Mutating a nanobody against a Thermoplasmata HTH protein

The target is an HTH cro/C1-type domain-containing protein from Thermoplasmata.

Target sequence: MTFKTPCEKIVWNLLPAIRRELAISLINKQKLSQKEVAEKLGISEAAVSRYINGKRGGLGILKNEKVKNQIDKSAKKIINGNEEIVIKETCQVCKLLQTNEILIDIA

Starting nanobody, numbered sequentially along the chain: QVQLQESGGGLVQAGGSLRLSCAASGSIDDIDASGWYRQAPGKEREFVAGIEGRLFGLYADSVKGRFTISRDNAKNTVYLQMNSLKPEDTAVYYCAVKVDDDFSGPPGSPSGYDYWGQGTQVTVSS

The two are predicted to dock like this:
């Protein structure tokens, strides 16, 4: 099932960074297994492992405290939510990044 | 390595529908994103639709509302449902995948995808 996102083009560029930080928060602060995170976020367990192990240079989006707090708040909502909630919360993080001029050239 | 096989192209009258399929094989556990591009004669290849995981879809403005991308993880297949087809949709349609979670290109950039299919022709007659 595919959902239309309100932050279409910008979410696409930011998705790996947002996914990484949500996965870390879900595992470290919400204590989900990697399998549970994969199911919640709609990605593979291999993708979760790559995010958690930090093998890529990240965007550094957690350096902003507002973004850090939103990531943790969104992770809590995702625990008890459906796929629609995951999309909504991912979009909220994306909007926060845009409104605080935290965007990093992903190219 | 990932191998991609497109199918479902063909000739259709304007207003009609087609469903394109892209079956992936090989090292498919690493596929993070899949997309569809198209190229009309004498034009550059252009982004049509993309899907990240199974939840996030993105569409070119010219196809939004008419085309739907989806992914069946059990069959390792990405689909493009094309409705309300127009003659300007005539092109060779290419499936592409990215196997790395570092999505390093802007949306719609061909450089963001690691593997490409051979293409399937879609022809929309008026």
């Amino acid at each position: 099932m595919t959902f239309k996102t309100p932050c279409e083009k910008i979410v696409w560029n930011l998705l790996p960074a947002i996914r990484r930080e949500l996965a870390i928060s879900l595992i470290n602060k919400q204590k989900l297994s990697q399998k549970e995170v994969a199911e919640k976020l709609g990605i593979s367990e291999a993708a979760v492992s790559r995010y958690i192990n930090g093998k890529r240079g990240g965007l550094g989006i957690l350096k902003n405290e507002k973004v850090k707090n939103q990531i943790d708040k969104s992770a809590k909502k995702i625990i008890n939510g459906n796929e629609e909630i995951v999309i909504k919360e991912t979009c909220q993080v994306c909007k926060l990044l845009q409104t605080n001029e935290i965007l990093i050239d992903i190219a | 390595q990932v191998q991609l096989q497109e199918s479902g192209g063909g000739l259709v009258q304007a207003g009609g529908s087609l469903r394109l399929s892209c079956a992936a094989s090989g090292s498919i556990d690493d596929i993070d994103a899949s997309g569809w591009y198209r190229q009309a004669p004498g034009k550059e290849r252009e982004f049509v639709a993309g899907i990240e995981g199974r939840l996030f879809g993105l569409y070119a403005d010219s196809v939004k509302g008419r085309f739907t991308i989806s992914r069946d993880n059990a069959k390792n297949t990405v689909y493009l449902q094309m409705n309300s087809l127009k003659p300007e949709d005539t092109a060779v349609y290419y499936c592409a995948v990215k196997v790395d979670d570092d999505f390093s290109g802007p949306p719609g950039s061909p450089s963001g995808y690691d593997y490409w299919g051979q293409g399937t022709q879609v022809t929309v007659s008026s």

Every structure and binding outcome here is a computed prediction, not a measurement.

Problem: The starting nanobody, the first reference, has no reliably modelled position on the target. Is binding impaired by G53L and G57F in its CDR2 with S104R in CDR3?

Solution: Yes, predicted binding is impaired, and the position remains uncertain. Replacing two glycines may restrict the loop, but there are no dependable contacts to explain the result.

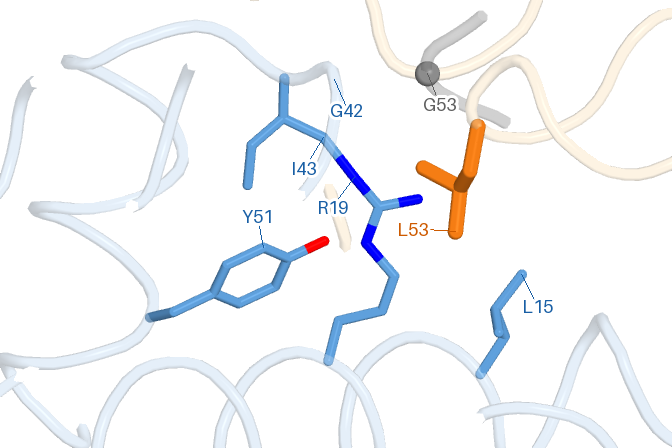
Binder mutation G53L, with the old residue gray, the new one orange, and target Leu15, Arg19, Gly42, Ile43 and Tyr51 blue. Each close-up shows one of several predicted models, with close polar atoms joined by dashes; the text goes by what most predictions agree on, which may be fewer bonds.

Problem: Is complex formation favoured or disfavoured by A33G, which removes a methyl group in CDR1, with L55W, which adds bulk in CDR2?

Solution: Disfavoured, the prediction says. No clear binding mode emerges, so the cause is unknown.

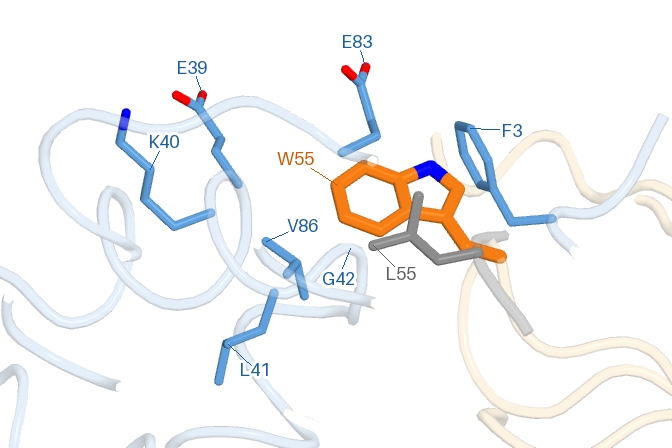
L55W with target Leu41, Gly42, Glu83 and Val86.

Problem: Assess whether the variant with G50Y and R54S, which add a ring and remove a charge in CDR2, is likely to gain or lose affinity.

Solution: It is predicted to lose affinity. Its placement is too uncertain to show why.

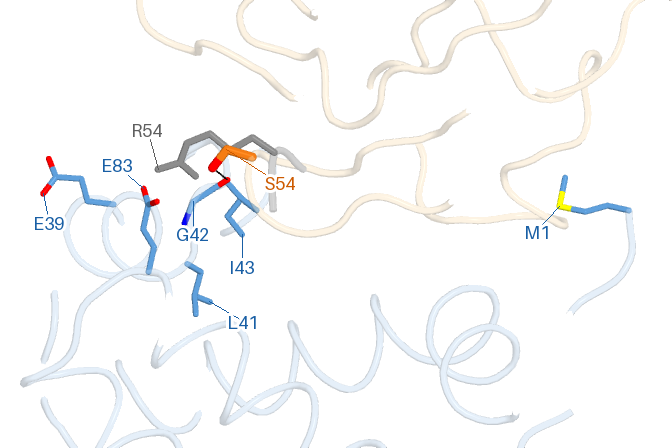
R54S with target Glu39, Gly42 and Glu83.

Problem: Is binding impaired by two aromatic mutations, F56W in CDR2 and P106Y in CDR3?

Solution: No, predicted binding is about the same, still without a settled position. The starting nanobody remains the reference.

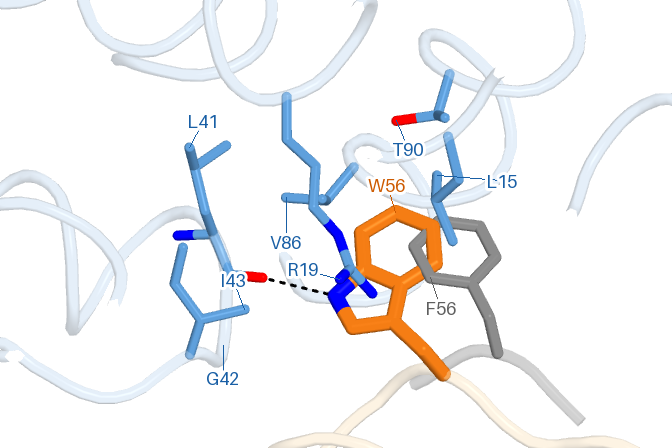
F56W with target Leu15, Arg19, Val86 and Thr90.

Problem: F103S, S104W and P106Y redistribute the aromatic side chains of CDR3. Is complex formation favoured or disfavoured?

Solution: Favoured in the prediction, and this variant becomes the reference. A defined complex appears, with Trp104 against target Pro16 and Tyr106 against target Trp12, while Ser103 makes no consistent contact. The rings plausibly cover a nonpolar patch on the target helix, though no single mutation can be credited.

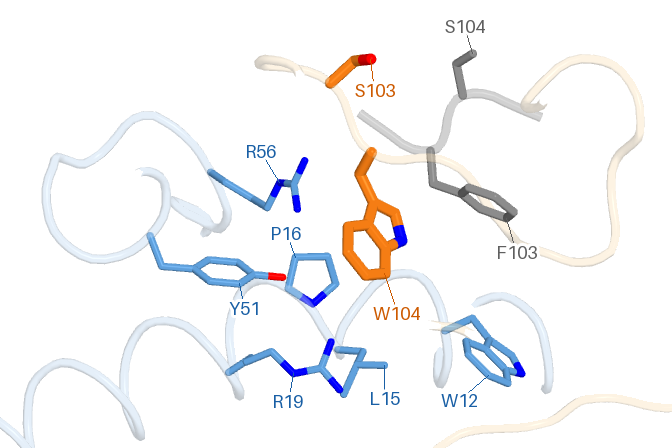
S104W and F103S with target Trp12, Leu15, Pro16 and Arg56.

Problem: Binder Arg54 forms a salt bridge with target Glu83 and hydrogen bonds with the target backbone at Glu39 and Gly42. Tyr106 rests on target Trp12. Assess whether R54F with Y106M is likely to raise or lower affinity.

Solution: Likely neither; predicted affinity holds, and the reference stays. The binder shifts, setting Phe54 against target Arg19, Leu41, Gly42, Val86 and Ile87, and Met106 against target Met1 and Phe3. Binder Leu55 loses its contacts, so gains and losses may cancel.

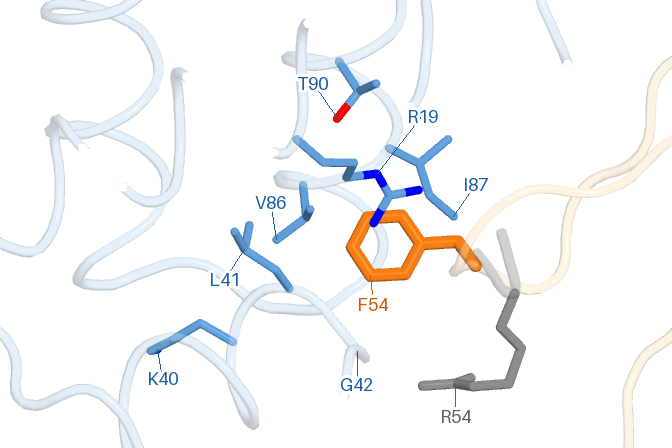
R54F with target Arg19, Leu41, Val86 and Ile87.

Problem: Leu58 in CDR2 and Pro107 in CDR3 both lie against target Trp12. Is binding impaired by L58K with P107K?

Solution: Yes, predicted binding is severely impaired, and the binder has no reliable placement. Two charged lysines are probably poor replacements for nonpolar groups around an indole ring.

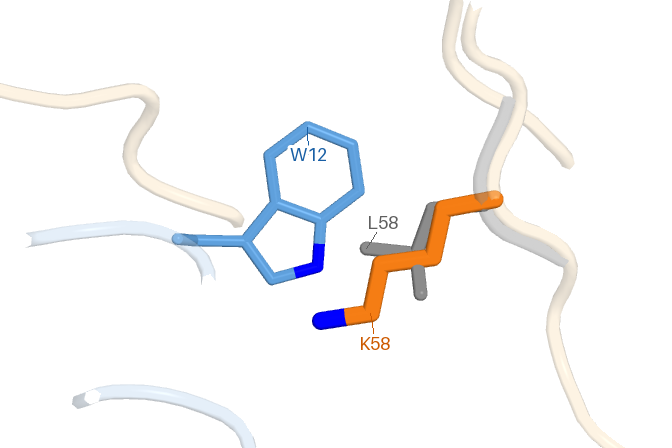
L58K with target Trp12.

Problem: Asp32 in CDR1 pairs with target Arg56, Leu55 touches target Gly42, Glu83 and Val86, and Tyr106 meets target Trp12. Is complex formation favoured or disfavoured by D32R, L55V and Y106F?

Solution: Strongly disfavoured in the model, with no defined complex left. Arg32 may repel target Arg56, and the shorter Val55 may pack less well, but these effects cannot be separated.

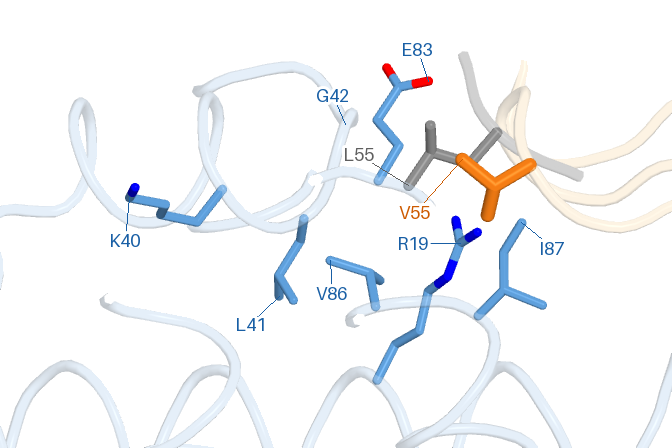
L55V with target Gly42, Glu83, Val86 and Ile87.

Problem: R54N and Y106L replace the binder's salt bridge partner for target Glu83 and a ring on target Trp12. Assess whether this variant is likely to gain or lose affinity.

Solution: Likely neither; computed affinity holds, and the reference is unchanged. Asn54 hydrogen-bonds to the backbone of target Gly42, while Leu106 finds no regular partner. As the binder shifts, its Leu55 disengages, but new contacts from Ala33 to target Val11 and Tyr37 to target Glu8 may compensate.

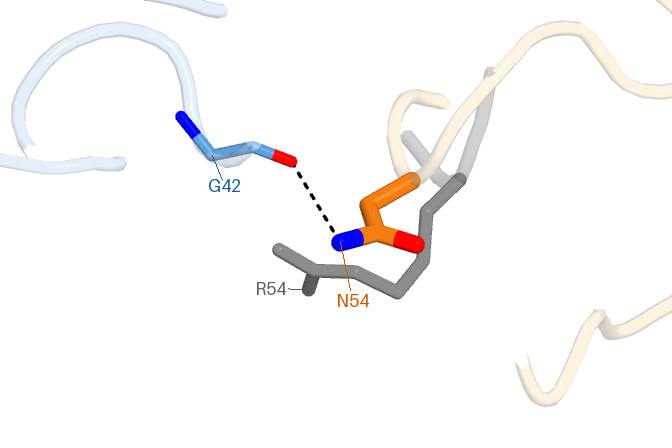
R54N with target Gly42.

Problem: Asp29 in CDR1 only grazes target Ala46, whereas Glu52 in CDR2 lies against target Trp12 and Leu15 and pairs with target Arg19. Is binding impaired by D29R with E52Y?

Solution: Yes, modelled binding is impaired, and the placement becomes uncertain. Losing the salt bridge is a plausible cause, though D29R may contribute.

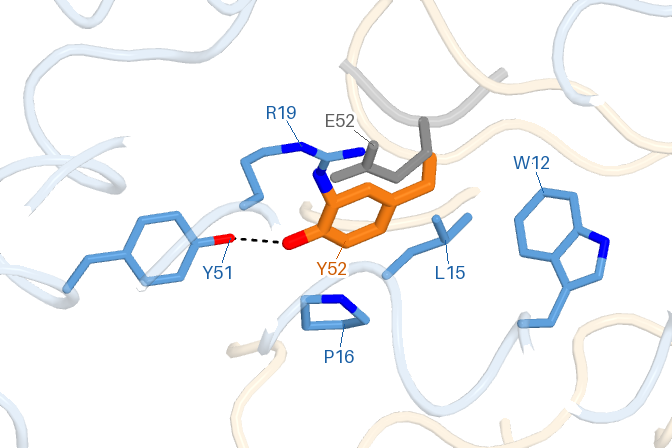
E52Y with target Trp12, Leu15 and Arg19.

Problem: Binder Asp32 and Arg54 pair with target Arg56 and Glu83 respectively, and Asp101 in CDR3 brushes target Arg50 and Arg56. Is complex formation favoured or disfavoured by D32Y, R54K and D101H?

Solution: Disfavoured, by prediction, with no dependable binding mode. Removing two acidic groups near the target's arginines may weaken electrostatic attraction.

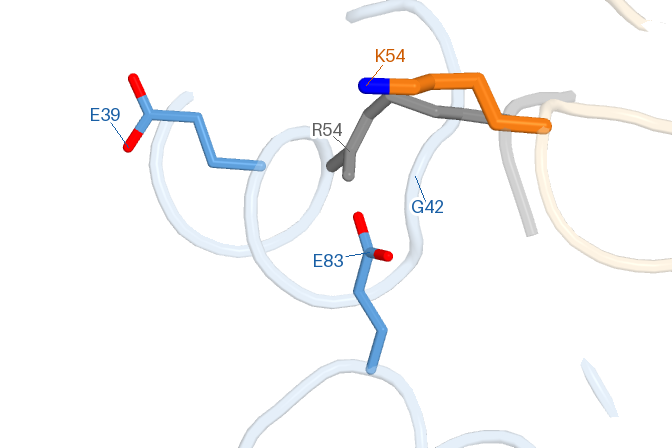
R54K with target Glu39, Gly42 and Glu83.

Problem: Leu55 sits against target Gly42, Glu83 and Val86, and Asp100 in CDR3 forms a salt bridge with target Arg50. Assess whether L55F with D100H is likely to raise or lower affinity.

Solution: Likely neither; affinity is expected to hold, and neither mutation is kept. Phe55 additionally reaches target Leu41 and Ile87, and His100 hydrogen-bonds to target Arg50. The extra packing may offset the salt bridges lost at binder positions 54 and 100.

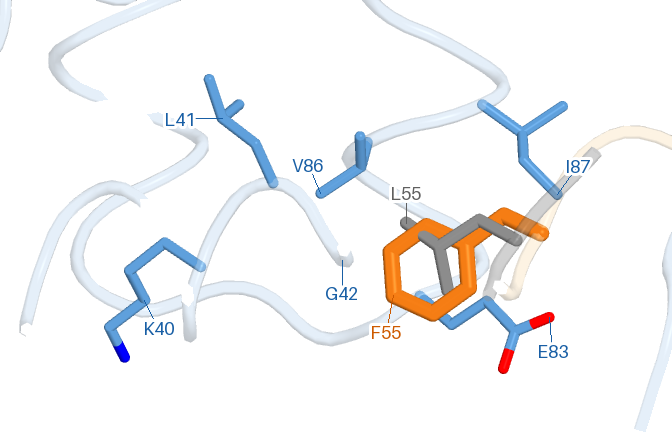
L55F with target Leu41, Glu83, Val86 and Ile87.

Problem: Binder Ala33 has no consistent target contact, and Asp100 pairs with target Arg50. Is binding impaired by A33V with D100Q?

Solution: Not at all; predicted binding is greatly enhanced, and this variant becomes the reference. The binder shifts, and Gln100 hydrogen-bonds to target Ser44 and Arg56 while lying against target Ala46, Ala47 and Arg50. Binder Asp30, Asp101 and Trp104 gain contacts with target Ser44, Arg50 and Trp12 respectively. Glutamine may fit this surface better, while Val33, still without a target partner, could help by shaping the loops.

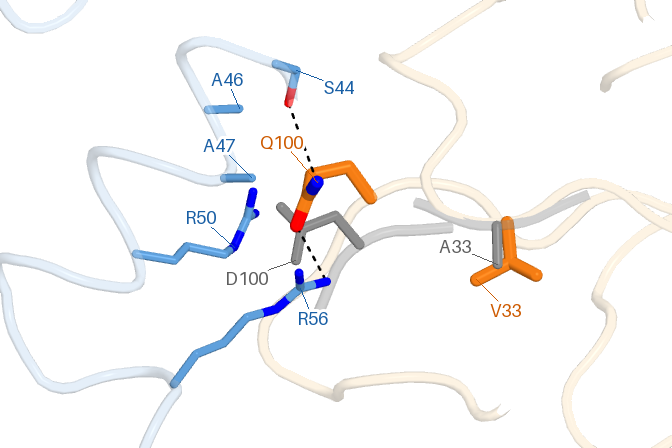
D100Q and A33V with target Ser44, Ala46, Arg50 and Arg56.

Problem: Gln100 hydrogen-bonds to target Ser44 and Arg56, and Ser103 has a backbone hydrogen bond to that same arginine. Is complex formation favoured or disfavoured by Q100V with S103R?

Solution: Strongly favoured in the model, making this the new reference. Val100 rests on target Ala46 and Arg50 without glutamine's hydrogen bonds, Arg103 keeps the backbone bond, and Asp101 loses its bond to target Arg50. These contacts do not explain the gain. A compact valine may cost less to bury, but Arg103 could also matter.

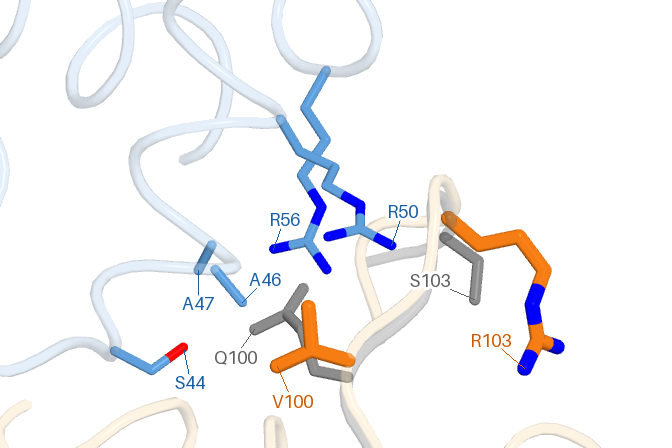
Q100V and S103R with target Ala46, Arg50 and Arg56.

Problem: Glu52 touches target Trp12 and pairs with target Arg19. In CDR3, Lys98 sits near the similarly charged target Arg56, while Asp102 pairs with target Arg50 and touches target Lys55. Assess whether E52V, K98G and D102N are likely to raise or lower affinity.

Solution: Affinity is predicted to fall sharply. In a shifted complex, Val52 meets target Trp12 and Leu15, Asn102 meets target Arg56, and Gly98 has no regular partner. The two lost salt bridges may outweigh any relief of repulsion, even though binder Asp30 and Asp32 take over pairing with target Arg50 and Arg19.

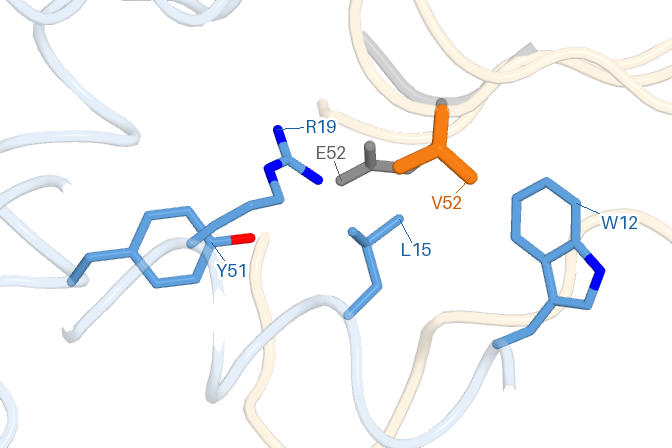
E52V with target Trp12, Leu15 and Arg19.

Problem: Asp30 in CDR1 touches target Ser44, and Trp104 spans target Trp12, Leu15 and Pro16. Is binding impaired by D30T with W104I?

Solution: Yes, computed binding is badly impaired. Thr30 disengages, and Ile104 reaches only target Pro16 and Arg56. Isoleucine probably cannot cover the patch as a broad indole does, though either mutation may contribute.

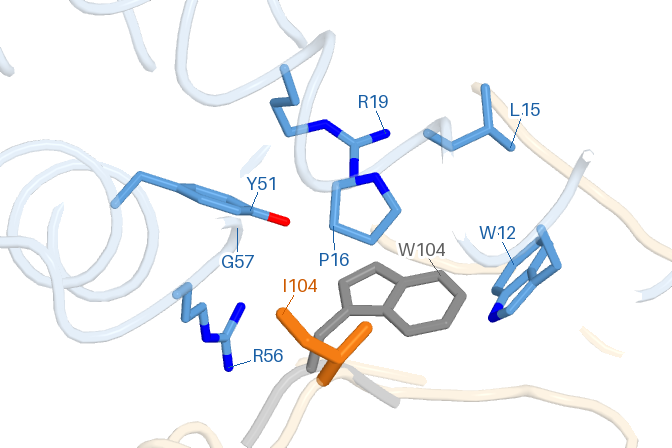
W104I with target Trp12, Leu15, Pro16 and Arg56.

Problem: Arg54 engages target Glu39, Gly42 and Glu83, and Leu55 touches target Gly42, Glu83, Val86 and Ile87. Is complex formation favoured or disfavoured by R54K with L55F?

Solution: Neither; predicted formation is essentially unaffected, and the reference stands. Lys54 holds only target Gly42, retaining the hydrogen bond between backbones. Phe55 adds target Leu41, perhaps balancing the loss.

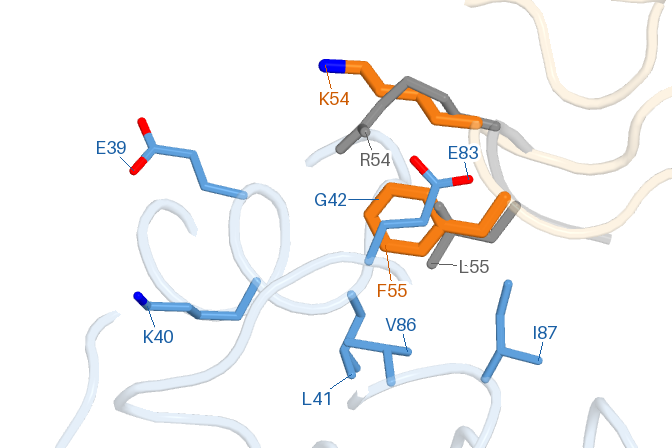
L55F and R54K with target Glu39, Leu41, Gly42 and Glu83.

The best design overall carries A33V, D100V, F103R, S104W and P106Y. It has a confidently modelled interface and is predicted to bind far better than the starting nanobody.

Final sequence: QVQLQESGGGLVQAGGSLRLSCAASGSIDDIDVSGWYRQAPGKEREFVAGIEGRLFGLYADSVKGRFTISRDNAKNTVYLQMNSLKPEDTAVYYCAVKVVDDRWGYPGSPSGYDYWGQGTQVTVSS

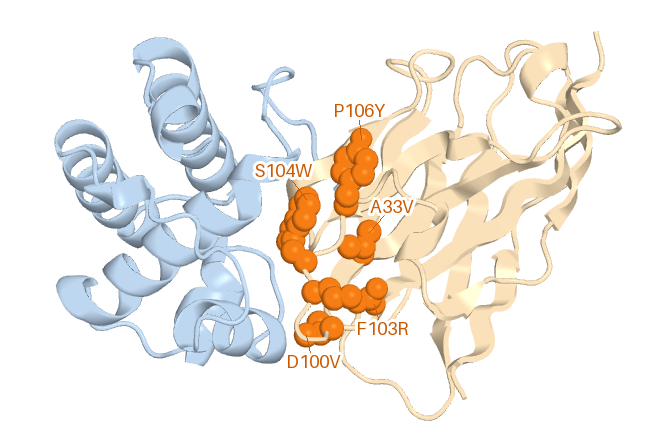
The final complex, with the target pale blue, the binder pale orange and the mutated side chains as orange spheres.

The predictions favour broad nonpolar cover for target Trp12, Leu15 and Pro16. Binder Trp104 spans all three, while Phe56, Leu58, Tyr106 and Pro107 gather around target Trp12. They also favour acidic binder residues at 32, 52 and 102, facing target Arg56, Arg19 and Arg50 respectively. At binder position 100, neutral packing on target Ala46 and Arg50 fares best, with valine accompanied by Val33 and Arg103.

Near target Val86 and Ile87, binder position 55 accepts leucine or phenylalanine, and positions 54 and 106 tolerate some replacements. The changes to avoid, each seen only alongside other mutations, are lysines beside target Trp12, a smaller side chain in place of Trp104, and loss of the acids at 32, 52 and 102.